# Fitting an antibody to a CRM domain

The surface this antibody Fv covers is a patch of loops and neighbouring helices on a CRM domain-containing protein from Desulfurococcaceae. It mixes greasy side chains, charged groups and exposed backbone. Every structure and binding effect here comes from computer modelling, not from measurement.

Target sequence: MRKKERKVGEVLSEPARVRLGKNGINENVLNEIKRHLDEEKIIKVKVLKSLIKMGYEVNQVAEEVASALNAEIIDVRGHTFTLRSKPKRS

Starting antibody: VH: EVQLVESGGGLVQPGGSLRLSCAASGFTLSSYVMHWVRQAPGKGLEWVGAILASDGITNYADSVKGRFTISADTSKNTAYLQMNSLRAEDTAVYYCAREEKVGSTFFFDYWGQGTLVTVSS VL: DIQMTQSPSSLSASVGDRVTITCRASQVILKKLAWYQQKPGKAPKLLIYAASSLQSGVPSRFSGSGSGTDFTLTISSLQPEDFATYYCQQDFLFSFTFGQGTKVEIK

Modelled complex:
């Protein structure tokens, strides 16, 4: 498959690729986010209202997901956050 | 004074059903997320599921999904755990607990005394 | 799923001893950890939330520390009423798992 070059502006203007709801953040969801980060370097994630009603704030969910995946938060707006993979050190 | 009182436990055969109640006093149930946590005899604590009492939003542990249903009646200030298709491994003391939040952390600040469910032939 | 492993599984200590219990998460959980005390036949009681914050009404001899994956509960001077089983519990990514417990016996 041809590698797709993703501009930050394109990702920020598109719908989120992954949604997080009341069923939690499990290994399957985290692996899906990690795969997007590895392949495209950037992913936008939406936090569904059911999770927010349970008391979770979007920026806090973003920090927890970013910490779990060792990723950088580059945007938080509305009910979405966007992660970027950190460069490998050489 | 915040109190939680579980009831409805007992002896049931495998495949049977029970409904547990968690009666709350000293606070308004509809303002909180309530949890069920169980403890098999001589074993540790296991999270079962949760409900946002005002909206009926629920979440369950994989071990009980499809068999257990959590509900709440805010007019009675009571949460419920409906347990169906019971198995021997569901034998436990069942606690209800109130979730509290400080900053981004969630914890269980009040617990009931528990009700014993025994699933045995 | 996040596994929480406590060490030791049990211990015996004398009144006045310093007791340390550890809890290790299988992945980073920041400071999203609570400690509970459970006496035989009783419900768990919250001691510590957010890794190190002492719950109201809990004696100051209890303290918590840690961040990331490694956490400790310390009882600075063990008292007879501290005979109990202690559980850690994580709340990371709205998952809730408990450690297997540490039983503290008083000599």
């Amino acid at each position: 498959m041809r590698k797709k070059e993703r501009k930050v502006g394109e990702v920020l203007s598109e719908p989120a690729r992954v949604r997080l709801g009341k069923n939690g953040i499990n290994e399957n969801v985290l692996n899906e986010i990690k795969r997007h980060l590895d392949e495209e370097k950037i992913i936008k994630v939406k936090v569904l209202k059911s999770l927010i009603k349970m008391g979770y704030e979007v920026n806090q969910v973003a920090e927890e997901v970013a910490s779990a995946l060792n990723a950088e938060i580059i945007d938080v707006r509305g009910h979405t956050f966007t992660l970027r993979s950190k460069p490998k050190r050489s | 004074e915040v109190q939680l009182v579980e009831s409805g436990g007992g002896l049931v055969q495998p495949g049977g059903s029970l409904r547990l109640s968690c009666a709350a006093s000293g606070f308004t149930l509809s303002s909180y997320v309530m949890h069920w946590v169980r403890q098999a005899p001589g074993k540790g604590l296991e999270w079962v599921g949760a409900i946002l009492a005002s909206d009926g939003i629920t979440n369950y542990a994989d071990s009980v999904k499809g068999r257990f249903t959590i509900s709440a009646d805010t007019s009675k200030n009571t949460a419920y755990l409906q347990m169906n298709s019971l198995r021997a491994e569901d034998t436990a003391v069942y606690y209800c607990a109130r979730e509290e939040k400080v900053g981004s952390t969630f914890f269980f600040d009040y617990w009931g005394q528990g009700t014993l469910v025994t699933v045995s032939s | 799923d996040i596994q929480m492993t406590q060490s030791p599984s049990s211990l015996s200590a004398s009144v006045g001893d310093r007791v340390t219990i550890t809890c290790r998460a299988s992945q980073v959980i920041l400071k999203k950890l609570a400690w509970y005390q459970q006496k035989p036949g009783k419900a768990p009681k919250l001691l510590i939330y957010a890794a190190s914050s002492l719950q109201s009404g809990v004696p100051s001899r209890f303290s918590g520390s840690g961040s990331g994956t490694d956490f400790t509960l310390t009882i600075s001077s063990l008292q007879p009423e501290d005979f109990a089983t202690y559980y850690c519990q994580q709340d990371f990514l709205f998952s809730f798992t408990f450690g297997q417990g540490t039983k503290v016996e008083i000599k």

Numbering runs sequentially along each chain. Each variant makes its swaps on the template, the best design so far. Swapped positions always belong to the antibody, and the residues they contact belong to the target.

## Variant 1

Heavy-chain Val33Ile and Ser104Asn replace residues touching target Met54 and Gln60, respectively. Light-chain Phe94Ala removes a ring lying against target Gly24, Ile25, Leu51 and Tyr56.

Together they likely make the antibody a tighter binder, and this becomes the template. Ile33 stays on Met54, Asn104 adds a backbone hydrogen bond with Gln60, and Ala94 keeps only Tyr56. The new bond may help, and the large ring appears dispensable.

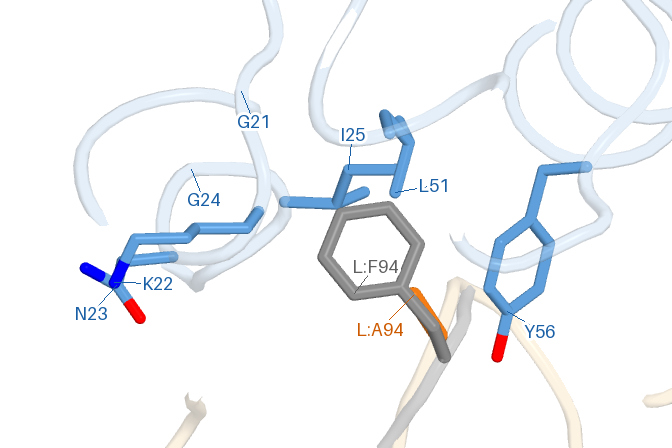
Light-chain Phe94Ala near target Ile25, Leu51 and Tyr56, with the old side chain gray, the new one orange and the target blue. In every panel, a dashed line is a polar contact in that particular model; the text follows the consensus of the predictions, so the two can differ.

## Variant 2

Heavy-chain Asn59Arg replaces a hydrogen-bond partner of the target's Lys22 backbone. Light-chain Leu30Gln and Phe92Val alter residues touching target Glu63 and Ser67, and Glu64 and Ala68, respectively.

The predicted bond with the target is much weaker than the template's. Gln30 hydrogen-bonds to Gln60, but Val92 misses Ala68, and both Arg59 and heavy-chain Thr58 lack the earlier bonds to Lys22. Loosening that anchor plausibly costs most.

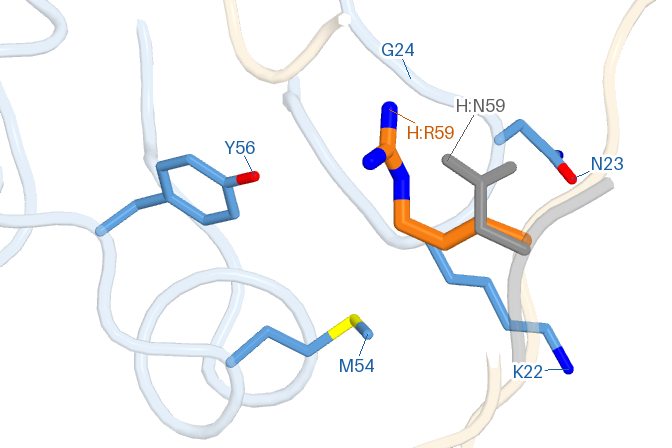
Heavy-chain Asn59Arg beside target Lys22, Asn23 and Met54.

## Variant 3

Heavy-chain Ile57Thr changes a residue nestled among target Lys22, Ser50, Lys53 and Met54. Light-chain Leu30Phe and Phe92Ile revisit the contacts along target Glu63 to Ala68.

Predicted affinity drops sharply. Phe30 adds Glu64 and Ile92 loses Ala68, while Thr57 retains only Met54 and heavy-chain Thr58 releases Lys22. Threonine is probably too small and polar to fill isoleucine's niche.

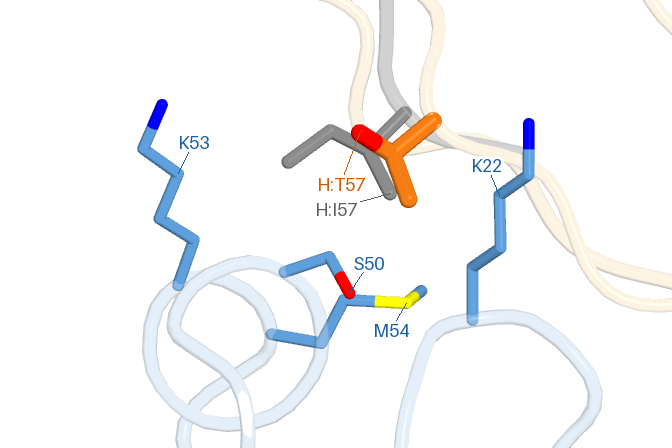
Heavy-chain Ile57Thr among target Lys22, Ser50, Lys53 and Met54.

## Variant 4

Heavy-chain Lys101His replaces a lysine hydrogen-bonded to the target's Gly55 backbone. Light-chain Val28Ile and Phe96Ile change residues grazing target Ser67 and Tyr56.

Following these swaps, modelled binding is greatly reduced. His101 merely brushes Met54, Ile28 still grazes Ser67, and Ile96 has no lasting contact. Unchanged heavy-chain Ile57 loses much of its niche, suggesting a wider shift in the fit.

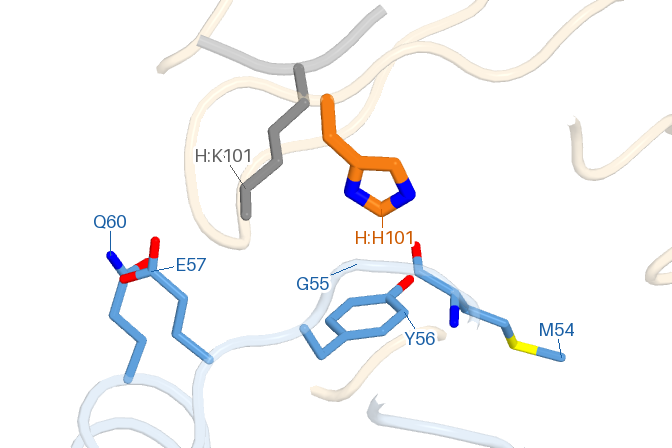
Heavy-chain Lys101His near target Met54, Gly55 and Glu57.

## Variant 5

Heavy-chain Ile33Val shortens a contact with target Met54. Light-chain Leu93Val trims a residue against target Ile25, Leu30, Glu64 and Val65, and light-chain Phe96Val removes the ring skimming Tyr56.

The combination is predicted to be strongly detrimental. Val33 scarcely reaches Met54 and Val96 loses touch. Val93 gains a backbone bond with Ile25 but trades Leu30 and Val65 for Leu51 and Tyr56, so leucine's extra reach may matter.

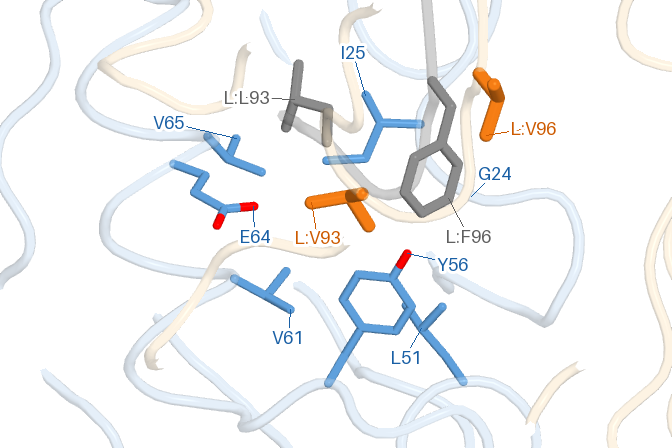
Light-chain Leu93Val and Phe96Val near target Ile25, Tyr56, Glu64 and Val65.

## Variant 6

Heavy-chain Phe106Arg replaces a ring resting on target Gly55 and Tyr56. Light-chain Leu30Met alters the contact with target Glu63 and Ser67, and light-chain Ser95Thr changes a residue with no steady partner.

These swaps likely tighten binding, giving a new template. Arg106 hydrogen-bonds to Tyr56 and the backbone of Met54 and Gly55. Met30 touches Glu64 and Ser67, Thr95 brushes Ile25, and heavy-chain Asn104 moves its bond to Glu64. Arginine plausibly suits the backbone oxygens at this helix end, to which phenylalanine cannot donate hydrogen bonds.

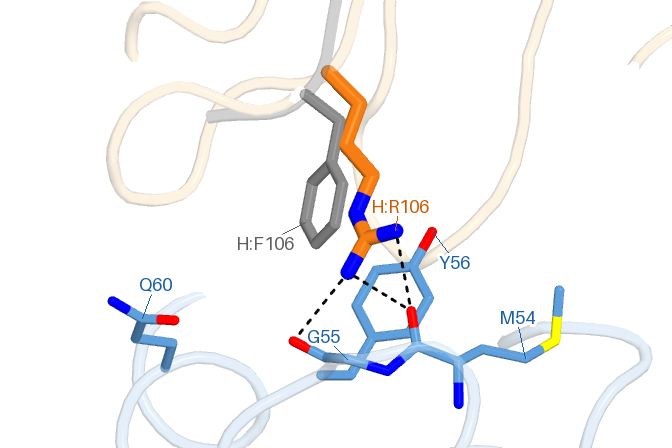
Heavy-chain Phe106Arg beside target Met54, Gly55 and Tyr56.

## Variant 7

Heavy-chain Asn104Arg replaces a partner of target Gln60 and Glu64, and heavy-chain Arg106Leu the donor to Met54, Gly55 and Tyr56. Light-chain Met30Asn changes the residue on target Glu64 and Ser67.

Here the computed bond is far weaker than the template's. Arg104 forms salt bridges with Glu57 and Glu63, but Leu106 only leans on Tyr56 and Asn30 disengages. The new charge pairs apparently cannot repay those losses.

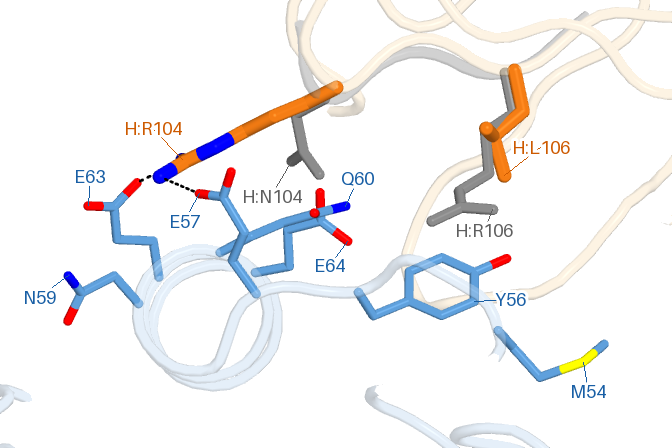
Heavy-chain Asn104Arg and Arg106Leu near target Tyr56, Glu57 and Glu63.

## Variant 8

Heavy-chain Ile33Met and Arg106Ile change residues engaging target Met54 and the Met54 to Tyr56 stretch. Light-chain Ala94Arg enlarges a contact with target Tyr56.

Expected affinity is heavily reduced. Met33 hardly meets Met54, Ile106 has no steady contact, and heavy-chain Ile57 loses Lys22 and Ser50. Arg94 does bond to the Met54 backbone, so an arginine arriving from elsewhere seems insufficient.

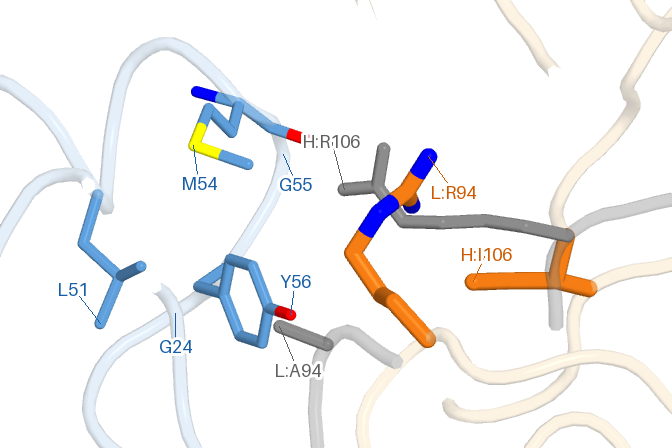
Light-chain Ala94Arg and heavy-chain Arg106Ile around target Met54, Gly55 and Tyr56.

## Variant 9

Heavy-chain Thr58Ser alters a residue with a backbone bond to target Lys22, and heavy-chain Arg106Met replaces the donor to Met54, Gly55 and Tyr56. Light-chain Thr95Ile changes a faint contact with target Ile25.

After these swaps, predicted binding is reduced. Ser58 keeps its bond and Ile95 settles against Ile25 and Asn26. Met106 covers Gly55 and Tyr56 without hydrogen bonding, suggesting that length alone cannot replace arginine.

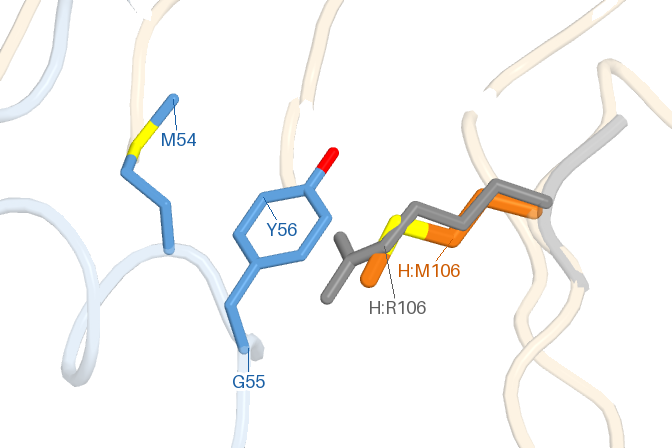
Heavy-chain Arg106Met beside target Met54, Gly55 and Tyr56.

## Variant 10

This variant combines heavy-chain Ile33Phe, at the contact with target Met54, Asn104Tyr, at Gln60 and Glu64, and Arg106Leu, at Met54 to Tyr56.

The set is predicted to be very damaging. No reliable bound arrangement emerges, so contacts cannot explain why. Crowding by the rings and loss of arginine's bonds are both possible.

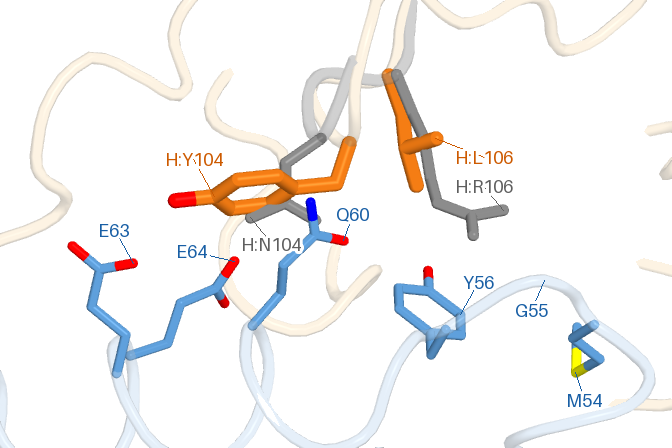
Heavy-chain Asn104Tyr and Arg106Leu, laid onto the template's pose, near target Tyr56, Gln60 and Glu64.

## Variant 11

Light-chain Lys32Tyr replaces a salt bridge to target Glu64. Heavy-chain Thr105Val and light-chain Asp91Ser change residues without steady target contacts.

The result is likely a tighter binder and becomes the template. Tyr32 lies against Glu64 and hydrogen-bonds to it, while Val105 and Ser91 stay out of contact. Heavy-chain Asn104 gains bonds with Glu57 and Gln60, though heavy-chain Lys101 and Arg106 lose theirs to Gly55 and Tyr56, respectively. Tyrosine may suit this glutamate, or the other swaps may help by reshaping the antibody's loops.

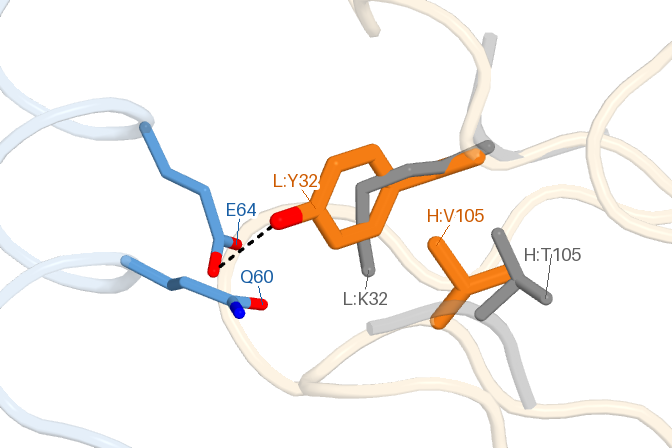
Light-chain Lys32Tyr and heavy-chain Thr105Val near target Gln60 and Glu64.

## Variant 12

Heavy-chain Ile33Pro changes the contact with target Met54, and heavy-chain Gly103Phe a residue skimming Gly55, Glu57 and Gln60. Light-chain Leu93Phe enlarges the side chain among target Ile25, Leu30, Glu64 and Val65.

The modelled bond is much weaker than the template's, and the antibody's placement is too uncertain to read contacts. Adding proline or removing glycine could distort a loop.

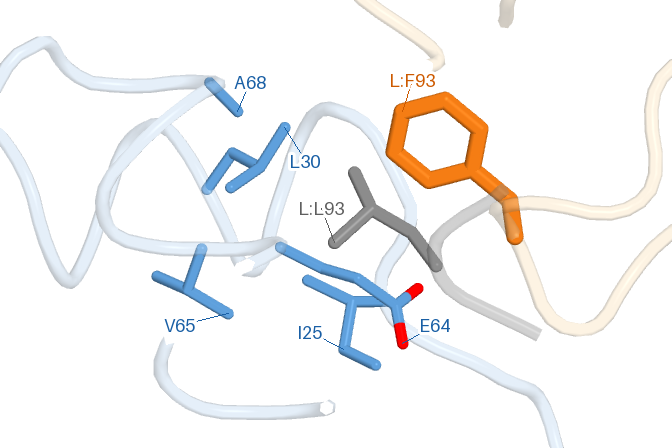
Light-chain Leu93Phe, laid onto the template's pose, among target Ile25, Leu30 and Val65.

## Variant 13

Heavy-chain Asp55His replaces a salt bridge to target Lys53. Light-chain Gln27Tyr changes a residue grazing target Leu30 and Ala68, and light-chain Leu93Val shortens the contact with Ile25, Leu30, Glu64 and Val65.

Predicted affinity falls steeply. Tyr27 sits more fully on Leu30 and Ala68, but His55 touches Lys53 without pairing charges, and Val93 reaches only Ile25 and Asn26. As in variant 5, valine seems too short.

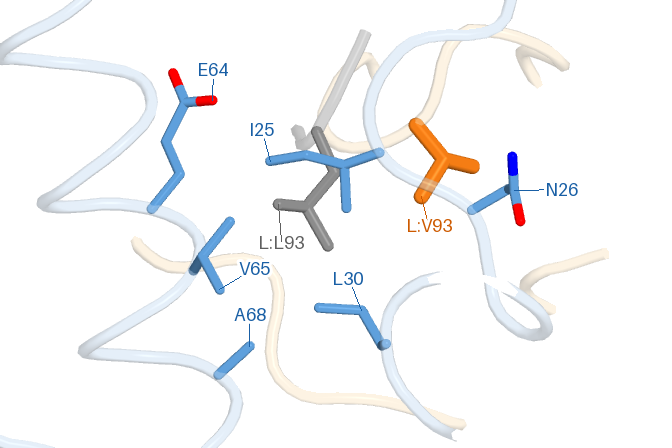
Light-chain Leu93Val near target Ile25, Asn26, Leu30 and Val65.

## Variant 14

Heavy-chain Leu52Ile reshapes a contact with target Lys53 and Met54. Light-chain Tyr32Gln replaces the partner of target Glu64, and light-chain Thr95Pro a residue brushing Ile25.

With these swaps, computed binding is greatly reduced. The complex has no dependable geometry, leaving the cause open, though proline may strain its loop.

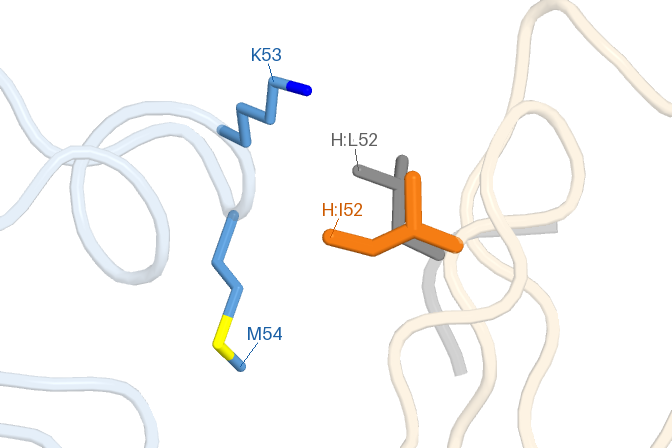
Heavy-chain Leu52Ile beside target Lys53 and Met54.

## Variant 15

Heavy-chain Arg106Asn shortens the donor to the target's Met54 and Gly55 backbone. Light-chain Met30Tyr changes the residue on target Glu64 and Ser67, and light-chain Thr95Val the one grazing Ile25.

These are predicted to be highly detrimental, and no trustworthy pose shows why. Asparagine can donate hydrogen bonds but may lack arginine's reach.

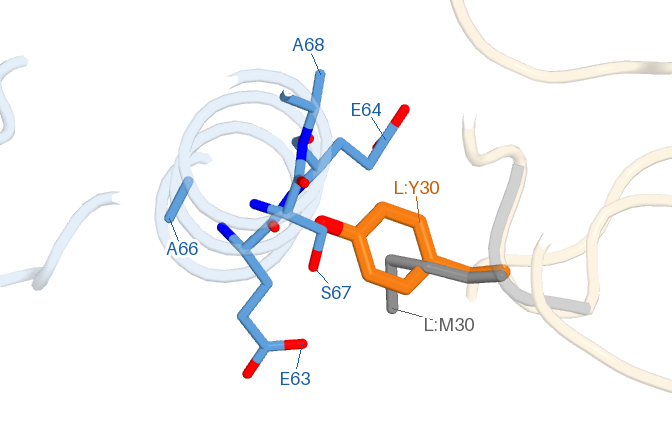
Light-chain Met30Tyr, laid onto the template's pose, near target Glu63, Glu64 and Ser67.

## Variant 16

Heavy-chain Ile33Thr and Leu52Met change residues on target Met54, the latter also touching Lys53. Light-chain Leu93Phe puts a ring among target Ile25, Leu30, Glu64 and Val65.

This likely makes a looser binder than the template. Met52 and Phe93 keep their predecessors' contacts, and Phe93 adds Ala68, so the ring can apparently fit. Thr33 only skims Met54 and heavy-chain Asp55 loses its salt bridge to Lys53, which may explain the decline.

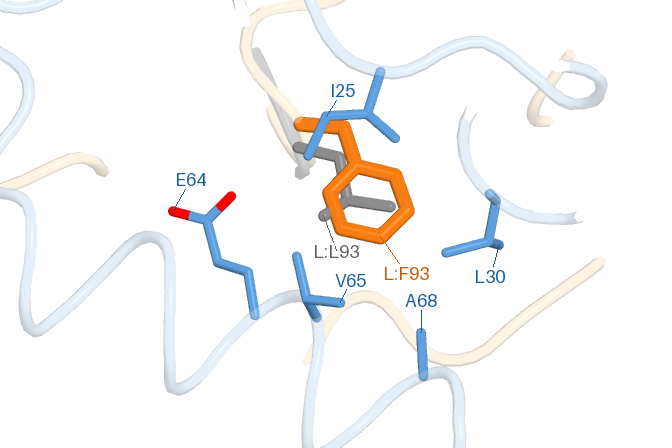
Light-chain Leu93Phe among target Ile25, Leu30, Val65 and Ala68.

## What this target wants

The best design is variant 11, which carries forward the swaps from variants 1 and 6. It is predicted to bind far better than the starting antibody, with a confidently modelled interface.

Final antibody: VH: EVQLVESGGGLVQPGGSLRLSCAASGFTLSSYIMHWVRQAPGKGLEWVGAILASDGITNYADSVKGRFTISADTSKNTAYLQMNSLRAEDTAVYYCAREEKVGNVRFFDYWGQGTLVTVSS VL: DIQMTQSPSSLSASVGDRVTITCRASQVIMKYLAWYQQKPGKAPKLLIYAASSLQSGVPSRFSGSGSGTDFTLTISSLQPEDFATYYCQQSFLATFTFGQGTKVEIK

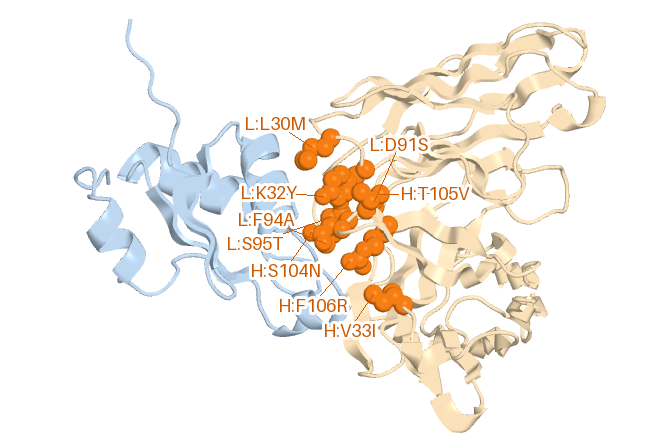
The final complex, with the target pale blue, the antibody pale orange and side chains that differ from the start as orange spheres.

Because swaps always come in groups, each preference is an inference. Around target Lys53 and Met54, the predictions favor hydrophobic heavy-chain Ile33, Leu52 and Ile57, with Asp55 supplying a countercharge. They also favor backbone recognition: heavy-chain Thr58 and Asn59 at target Lys22, and the long donor Arg106 at target Met54 and Gly55.

Around target Glu64, they favor neutral hydrogen-bond partners in heavy-chain Asn104 and light-chain Tyr32, alongside greasy light-chain Met30 and Phe92. Light-chain Leu93 bridges target Ile25, Leu30 and Val65, while light-chain position 94 can stay small.

The predictions argue against replacing heavy-chain Arg106, shrinking heavy-chain Ile57 or light-chain Leu93, introducing prolines at the positions tried, and trading established contacts for new salt bridges.